# Shaping a minibinder for an Hpt domain

The target was an Hpt domain-containing protein from Rhodobacterales.

Target sequence: MIDWDRVTRLRDDVGEDAFAEVKDMFVVETERVLSQFAAGGSGQWEEDFHSLKSSALNMGFEEVARLCQDAELRARTGAAGPADAAAVTASFKASMAAFEQGLAP

Starting binder: MSLERVLKRVLEILEEKYGKLSEAQEKQFLEEAEKYVKENGIDPYDFVDLAVAAFKIYLRLRAQ

The predicted pose of the binder on its target:
């Protein structure tokens, strides 16, 4: 699910060209982090989920942010694992599809 | 993750897409980005806010 008010605020704040590039960098970085989870993790689950949560909130990916928040809390007690990464990955892919449809005129 | 590490990651992404800066320009990028982030209280874990600040600095240096 996408928070389109947040998306609009970011786009207005940075301008269209910067917004497009920031979106692309967000996608590249998110995919990189998620692929590291699929390959056995980075060893820094708490920090990685915290960073993804912050980035997702700014991009209006509110479902991704919620799942990252849940995973971050589990990571603090050593309880995070591949299921958390899978849930975030699935939400990210669905949210990207919704995001791209919502950006099209 | 340290602020410097995140900014280097952003720089790496930008250099792959738009072209590599000189070694001196890379140093200037990090110095200016860190100063801007600290002066504006930007969360070092917020990749998107860091990318916004860093992208504008990168473009200015790249255009020189």
């Amino acid at each position: 699910m996408i928070d389109w008010d947040r998306v609009t605020r970011l786009r207005d704040d940075v301008g269209e060209d910067a917004f497009a590039e920031v979106k692309d960098m967000f996608v590249v970085e998110t995919e990189r982090v998620l692929s590291q989870f699929a390959a056995g993790g980075s060893g820094q689950w708490e920090e990685d989920f915290h960073s993804l949560k912050s980035s997702a909130l700014n991009m209006g990916f509110e479902e991704v942010a919620r799942l990252c928040q849940d995973a971050e809390l589990r990571a603090r007690t050593g309880a995070a694992g591949p299921a958390d990464a899978a849930a975030v990955t699935a939400s990210f892919k669905a949210s990207m599809a919704a995001f791209e449809q919502g950006l099209a005129p | 993750m340290s602020l410097e590490r995140v900014l280097k990651r952003v720089l790496e992404i930008l250099e792959e897409k738009y072209g590599k800066l000189s070694e001196a320009q890379e140093k200037q990028f990090l110095e200016e980005a860190e100063k801007y982030v600290k002066e504006n209280g930007i969360d070092p874990y917020d990749f998107v806010d860091l990318a916004v600040a860093a992208f504008k600095i990168y473009l200015r240096l790249r255009a020189q």

All structures and changes in binding described here were computed, not measured, and reflect how a prediction model judged each variant's interface.

## The binder's loop and the start of its third helix

The first step was p.Asp46Tyr, in a binder loop where the aspartate lay against target Ser54 and hydrogen-bonded to target Asn58. Predicted binding was weaker, and the starting design stayed. The variant could not be placed reliably on the target, but a bulky ring may be a poor substitute for a short hydrogen-bonding group here.

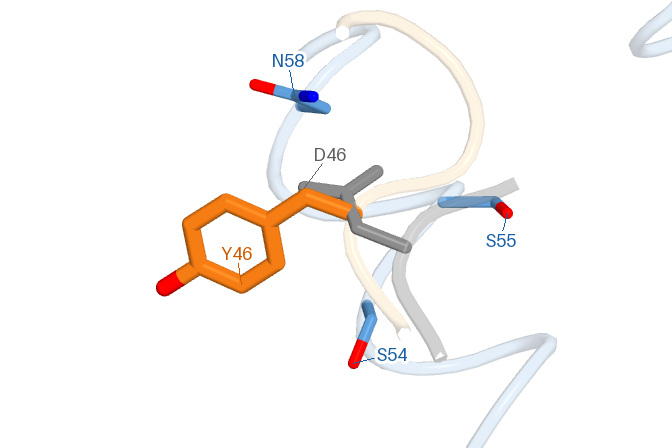
The p.Asp46Tyr site, with the old side chain in gray, the new one in orange, and target Ser54, Ser55 and Asn58 in blue. These views use one predicted model apiece and draw its polar contacts as dashes; the text counts only contacts that most of the models share.

Next came p.Phe47His and p.Asp49Lys, both in the binder's third helix. Phe47 rested on target Met25, Phe26 and Glu29, while Asp49 only grazed target Asn58. The pair was predicted to be harmful and was dropped. No dependable binding geometry emerged. A more polar ring may suit that largely greasy patch less well, though the charge reversal could also be responsible.

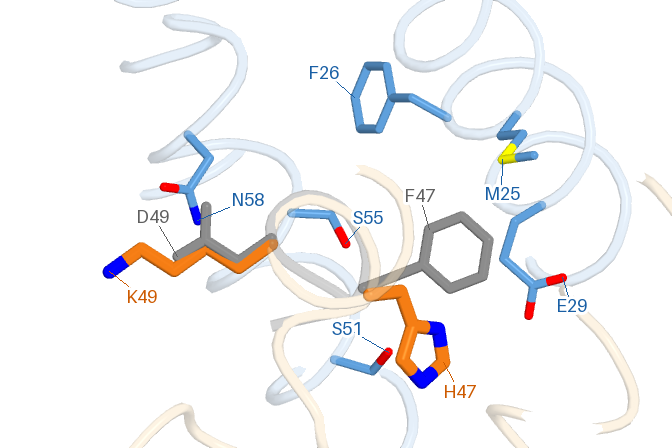
p.Phe47His and p.Asp49Lys beside target Met25, Phe26, Glu29 and Asn58.

With p.Asp46Ser, a smaller polar residue replaced the aspartate that touched target Ser54 and Asn58. This was predicted to be tolerated, but brought no gain and was not kept. Serine gave up the Ser54 contact and retained a hydrogen bond to Asn58, suggesting that this bond matters more than the negative charge.

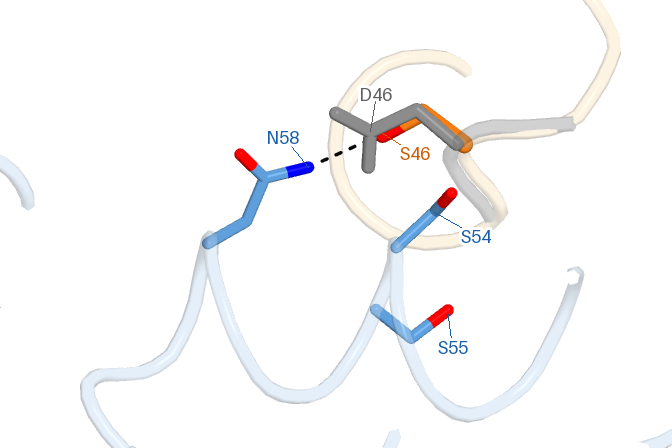
p.Asp46Ser near target Ser54, Ser55 and Asn58.

Another step combined p.Asp49Phe, at the residue that brushed target Asn58, with p.Arg60Glu, farther along the helix and without a lasting target contact. Predicted binding was about the same, and neither was retained. Phe49 settled against target Leu10 and Asn58, while Glu60 found no consistent partner. Either the added packing was worth little or the substitutions offset each other.

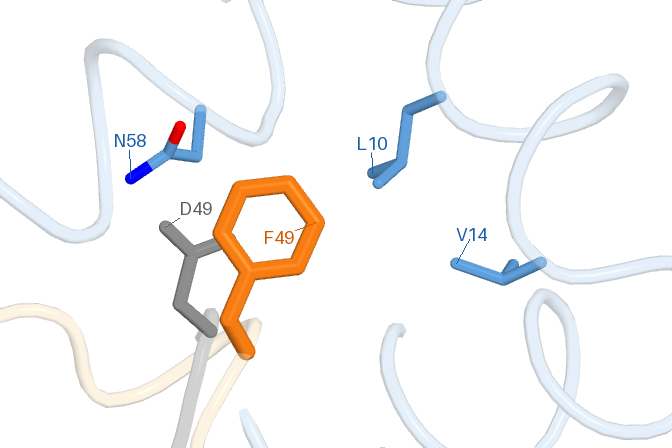
p.Asp49Phe with target Leu10, Val14 and Asn58.

## Charged and nonpolar contacts on the first and third helices

In the binder's first helix, p.Arg9Thr replaced an arginine that formed a salt bridge with target Glu29 but also leaned on the like-charged target Arg32. The change was predicted to be harmless, with no advantage to carry forward. Thr9 made no persistent contact, and binder Arg5 now lay near Arg32. The salt bridge may have been worth little next to that repulsion.

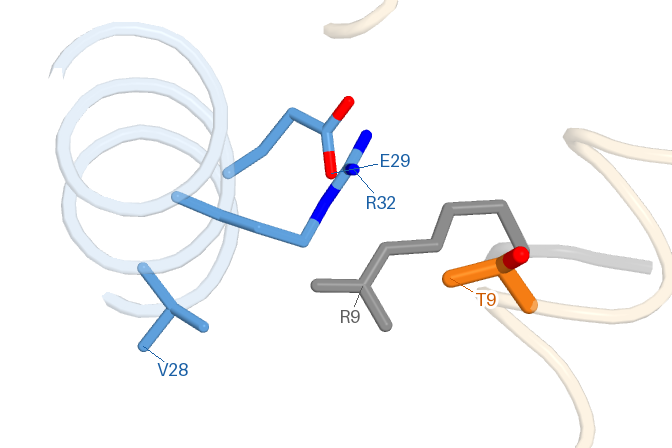
p.Arg9Thr opposite target Val28, Glu29 and Arg32.

The following step paired p.Tyr45Lys with p.Val48Asp. The loop residue Tyr45 lay against target Glu47 and His50, with a backbone hydrogen bond to target Ser51. Val48 nestled among target Val22, Phe26, Ser55, Asn58 and Met59. A large predicted loss ruled the pair out, and the binder's placement became uncertain. Burying a charge among nonpolar side chains is usually costly, making Asp48 a plausible cause, although losing the tyrosine ring may also have hurt.

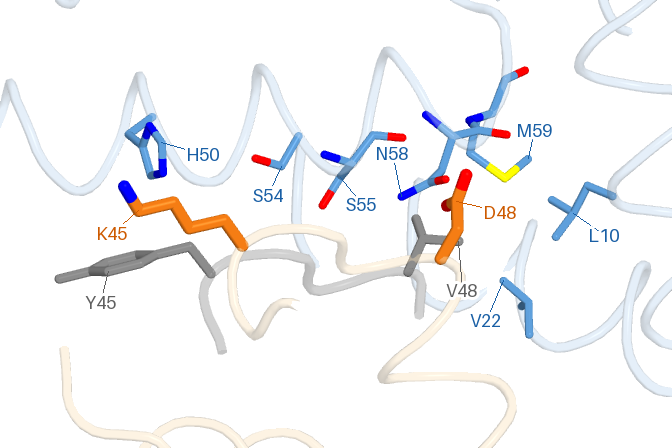
p.Val48Asp and p.Tyr45Lys laid onto the earlier design's pose, near target Val22, His50, Asn58 and Met59.

Then p.Asp49Asn removed the charge from the side chain that skimmed target Asn58. The modelled interface was essentially unchanged, so the starting design remained the best design so far. Asparagine touched Asn58 just as lightly, consistent with a peripheral position where charge counts for little.

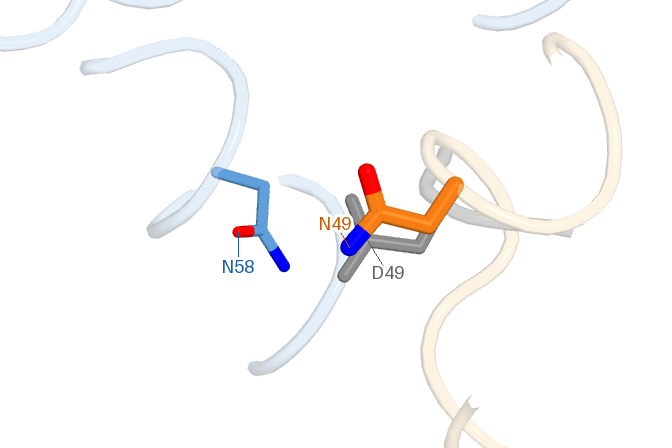
p.Asp49Asn next to target Asn58.

Back on the first helix, p.Ile13Met altered a residue that sat against target Met25 and Val28. The modelled interface improved greatly, and this became the best design so far. Met13 kept the same partners, but other contacts appeared: binder Val10 met target Met25, binder Tyr45 hydrogen-bonded to target Glu47, and binder Asp46 pressed against target Asn58. Flexible, unbranched methionine may have let the two surfaces settle together more closely than isoleucine did.

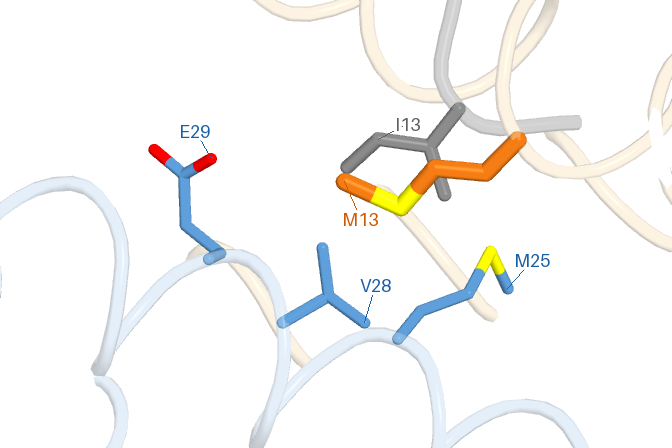
p.Ile13Met facing target Met25, Val28 and Glu29.

On that background came p.Leu14His and p.Phe47Arg. Leu14, in the first helix, touched target Glu21 and Met25, and Phe47 covered target Met25, Phe26 and Glu29. Predicted binding was much weaker, and both were discarded. There was no trustworthy pose to inspect, but putting polar groups on both sides of target Met25 probably spoiled its nonpolar surroundings.

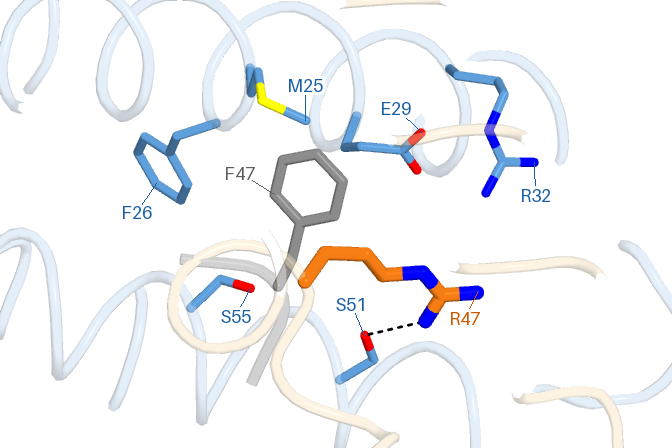
p.Phe47Arg among target Met25, Phe26, Glu29 and Arg32.

Along the third helix, p.Val52Ile and p.Phe55Leu were made together. Val52 contacted target Val14 and Val22, and Phe55 contacted target Ala18 and Glu21. The pair was predicted to be advantageous and joined Met13 in the best design so far. Both new residues kept their predecessors' partners, while binder Val10 lost target Met25 and binder Val48 lost target Leu10 and Val22. Redistributing nonpolar bulk may have improved the fit, but the contacts do not explain the gain, and neither substitution was tested alone.

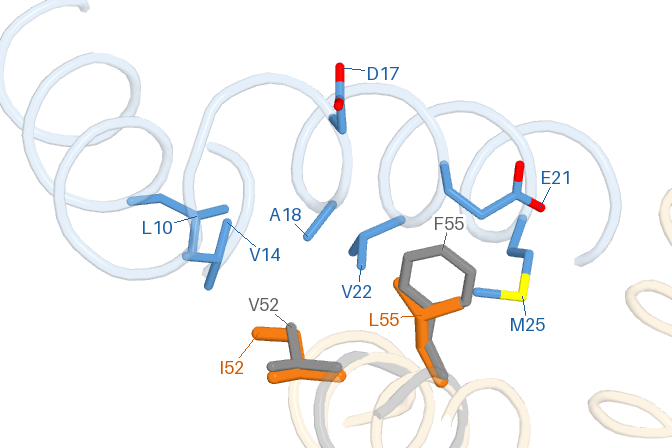
p.Val52Ile and p.Phe55Leu alongside target Val14, Ala18, Glu21 and Val22.

## The loop and the patch around target Met25

In p.Tyr45Leu, leucine replaced a ring that lay against target Glu47, His50 and Ser51 and hydrogen-bonded to Glu47. The modelled interface deteriorated, so tyrosine stayed. Leucine kept those neighbours and the backbone bond to Ser51, but not the bond to Glu47. Binder Asp46 and Asp49 also lost interactions with target Asn58, hinting that tyrosine helps position this whole stretch.

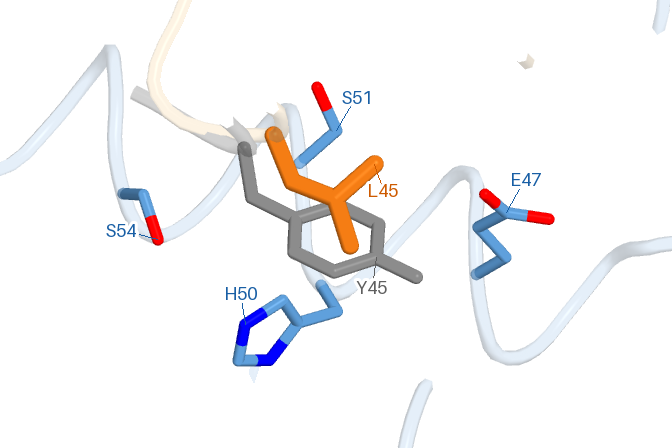
p.Tyr45Leu beside target Glu47, His50, Ser51 and Ser54.

The substitution p.Phe47Tyr added a hydroxyl to the ring seated on target Met25, Phe26 and Glu29. It was predicted to be highly damaging and was rejected. Tyr47 had the same partners, while binder Met13 lost a contact it had acquired with target Glu29 and binder Lys17 gained packing against target Glu21. These small shifts hardly explain the size of the loss. Perhaps the hydroxyl was crowded, or buried without a hydrogen-bond partner.

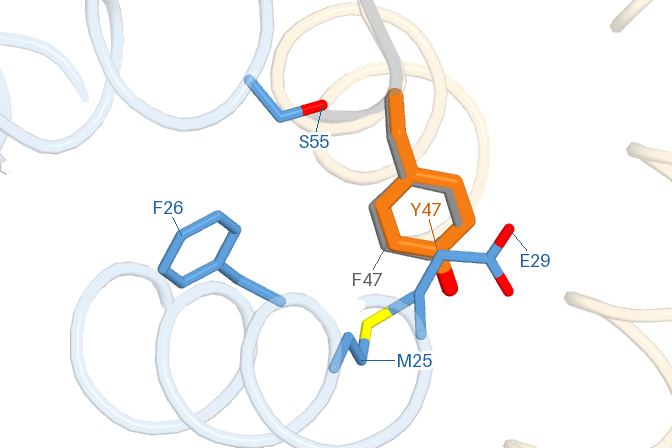
p.Phe47Tyr with target Met25, Phe26, Glu29 and Ser55.

Next, p.Asp46Gln lengthened the loop residue that touched target Ser54 and Asn58 and hydrogen-bonded to the latter. The result was a predicted loss, and aspartate was retained. Gln46 merely brushed Ser54, and the hydrogen bonds to Asn58 from binder positions 46 and 49 disappeared, as did binder Tyr45's backbone bond to target Ser51. Taken with the serine and tyrosine variants, this suggests that the site suits a short polar side chain.

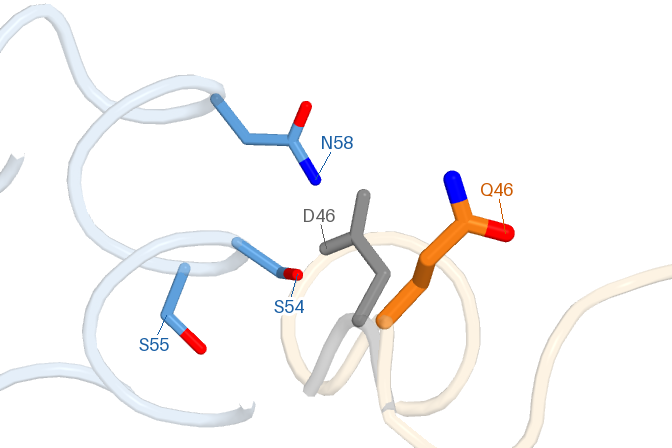
p.Asp46Gln near target Ser54, Ser55 and Asn58.

With p.Met13Phe, a ring took the place of the methionine spanning target Met25, Val28 and Glu29. Predicted binding weakened, and methionine stayed. Phe13 reached Met25 and Val28 but not Glu29. Since isoleucine also did less well, shape and flexibility seem to matter here beyond simple greasiness.

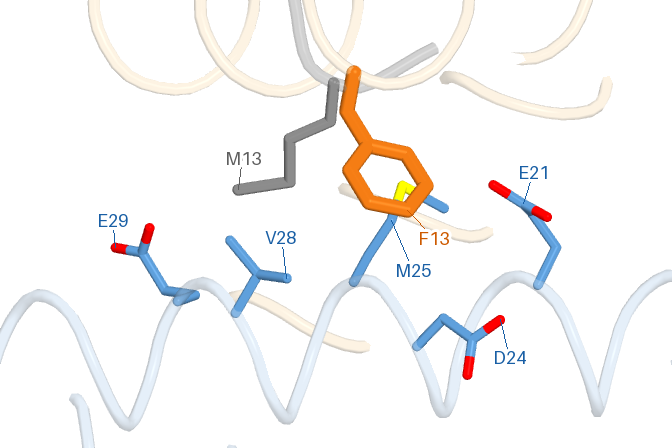
p.Met13Phe opposite target Met25, Val28 and Glu29.

## The binder's amino terminus and the nonpolar centre

At the start of the binder chain, p.Met1Ser changed a residue that made a backbone hydrogen bond to target Glu47. Predicted binding was stronger, and Ser1 entered the best design so far. The serine had no stable contact with the target, so the contacts leave this gain unexplained.

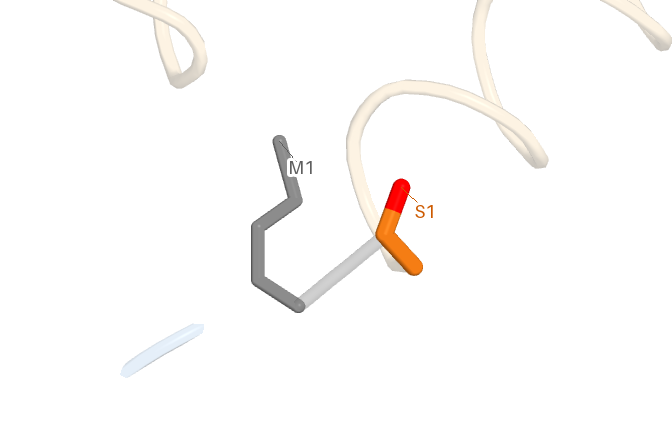
p.Met1Ser with the old binder laid onto the new pose and no target residue close enough to draw.

In the third helix, p.Ala51Leu enlarged a small residue lying against target Met25. The modelled interface deteriorated sharply, and alanine was kept. Leu51 touched target Val22 as well as Met25, but binder Phe47 lost target Phe26, and binder Arg9 and Asp46 lost their packing against target Arg32 and Asn58, respectively. The larger side chain probably acted as a wedge between the surfaces.

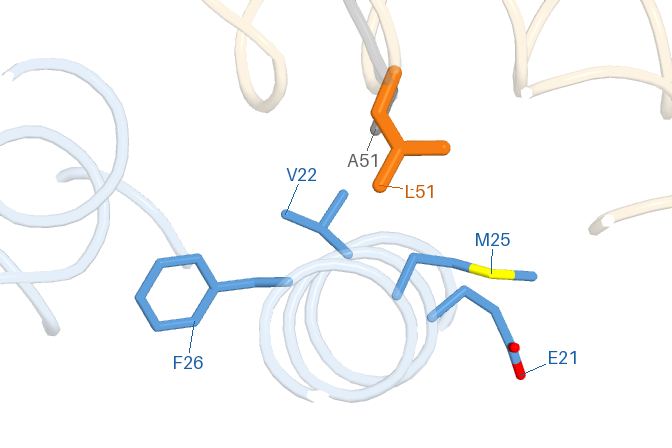
p.Ala51Leu facing target Glu21, Val22, Met25 and Phe26.

## The binder's aromatic residues and first helix

The pair p.Tyr45Thr and p.Phe47Ile exchanged two rings for branched side chains. Tyr45 had rested on target Glu47, His50 and Ser51, and Phe47 on target Met25, Phe26 and Glu29. This step was predicted to be very harmful and was not adopted. Thr45 no longer reached target Glu47, and Ile47 lost target Met25 despite gaining a backbone hydrogen bond to target Ser55. The smaller residues likely covered too little surface, though their effects cannot be separated.

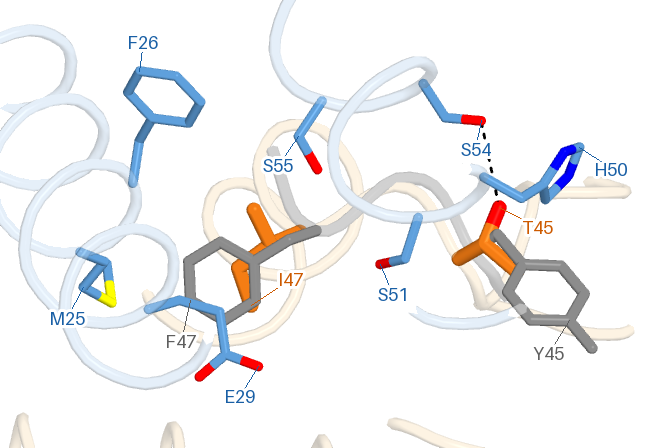
p.Tyr45Thr and p.Phe47Ile with target Met25, Phe26, Glu29, His50 and Ser51.

Then p.Leu14Phe was combined with p.Tyr45Phe. Leu14 contacted target Glu21 and Met25, and Tyr45 lay along target Glu47, His50 and Ser51. A large predicted loss followed, and neither was kept. Phe45 preserved the tyrosine's contacts, whereas Phe14 held only Met25. Binder Met13 also lost target Glu29, and binder Phe47 lost target Phe26. Extra bulk at position 14 may have disturbed the packing, but a cost from the missing hydroxyl cannot be excluded.

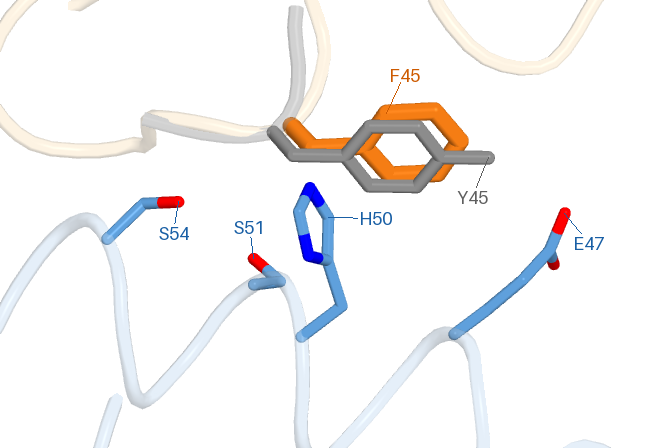
p.Tyr45Phe beside target Glu47, His50, Ser51 and Ser54.

Within the first helix, p.Arg9Tyr accompanied p.Leu14Phe. Arg9 bridged to target Glu29 and lay against target Arg32, while Leu14 touched target Glu21 and Met25. Predicted binding was far weaker, and the pair was set aside. The model could not settle on a convincing complex. Phe14 had now appeared in two heavy losses, which suggests crowding, although it was never tested alone.

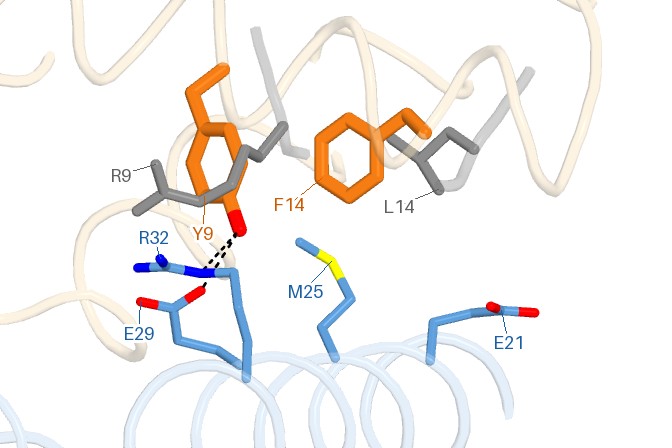
p.Arg9Tyr and p.Leu14Phe opposite target Glu21, Met25, Glu29 and Arg32.

## The whole interface

The best design overall carried p.Met1Ser, p.Ile13Met, p.Val52Ile and p.Phe55Leu. Its interface was modelled with confidence, and its predicted binding was much stronger than that of the starting design.

Final binder: SSLERVLKRVLEMLEEKYGKLSEAQEKQFLEEAEKYVKENGIDPYDFVDLAIAALKIYLRLRAQ

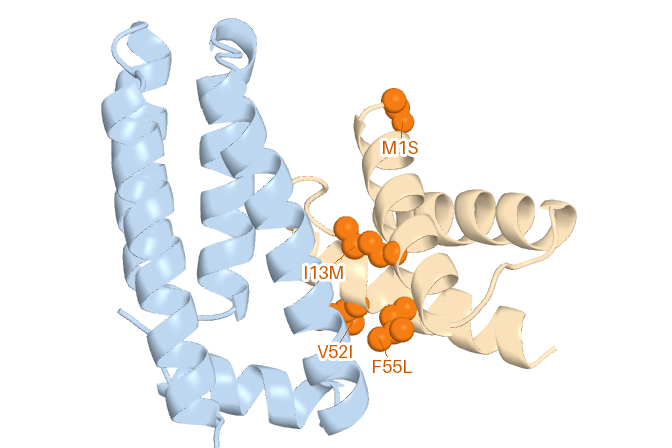
The final complex, with the target in pale blue, the binder in pale orange, and side chains that differ from the start as orange spheres.

The predictions favor a closely fitted nonpolar surface around target Met25 and Phe26. On the binder, that means flexible methionine at 13, phenylalanine at 47 and small alanine at 51. Leu14 and Val48 also look worth keeping, though they were changed only alongside other residues. Isoleucine at 52 and leucine at 55 were favored as a pair against the neighbouring patch around target Val14, Ala18 and Val22.

In the binder's loop, the predictions favor tyrosine at 45, against target Glu47, His50 and Ser51, and a short polar residue at 46 that can hydrogen-bond to target Asn58. Binder Lys17 formed salt bridges with target Glu21 and Asp24, and binder Tyr18 hydrogen-bonded to that same glutamate, but neither was varied. Binder positions 9, 49 and 60 tolerated some changes without benefit, and serine was preferred at position 1 for no evident reason.

The changes to avoid, according to these predictions, are polar or charged groups in the nonpolar centre, even a single hydroxyl on binder Phe47, and extra bulk at binder positions 46, 51 and probably 14.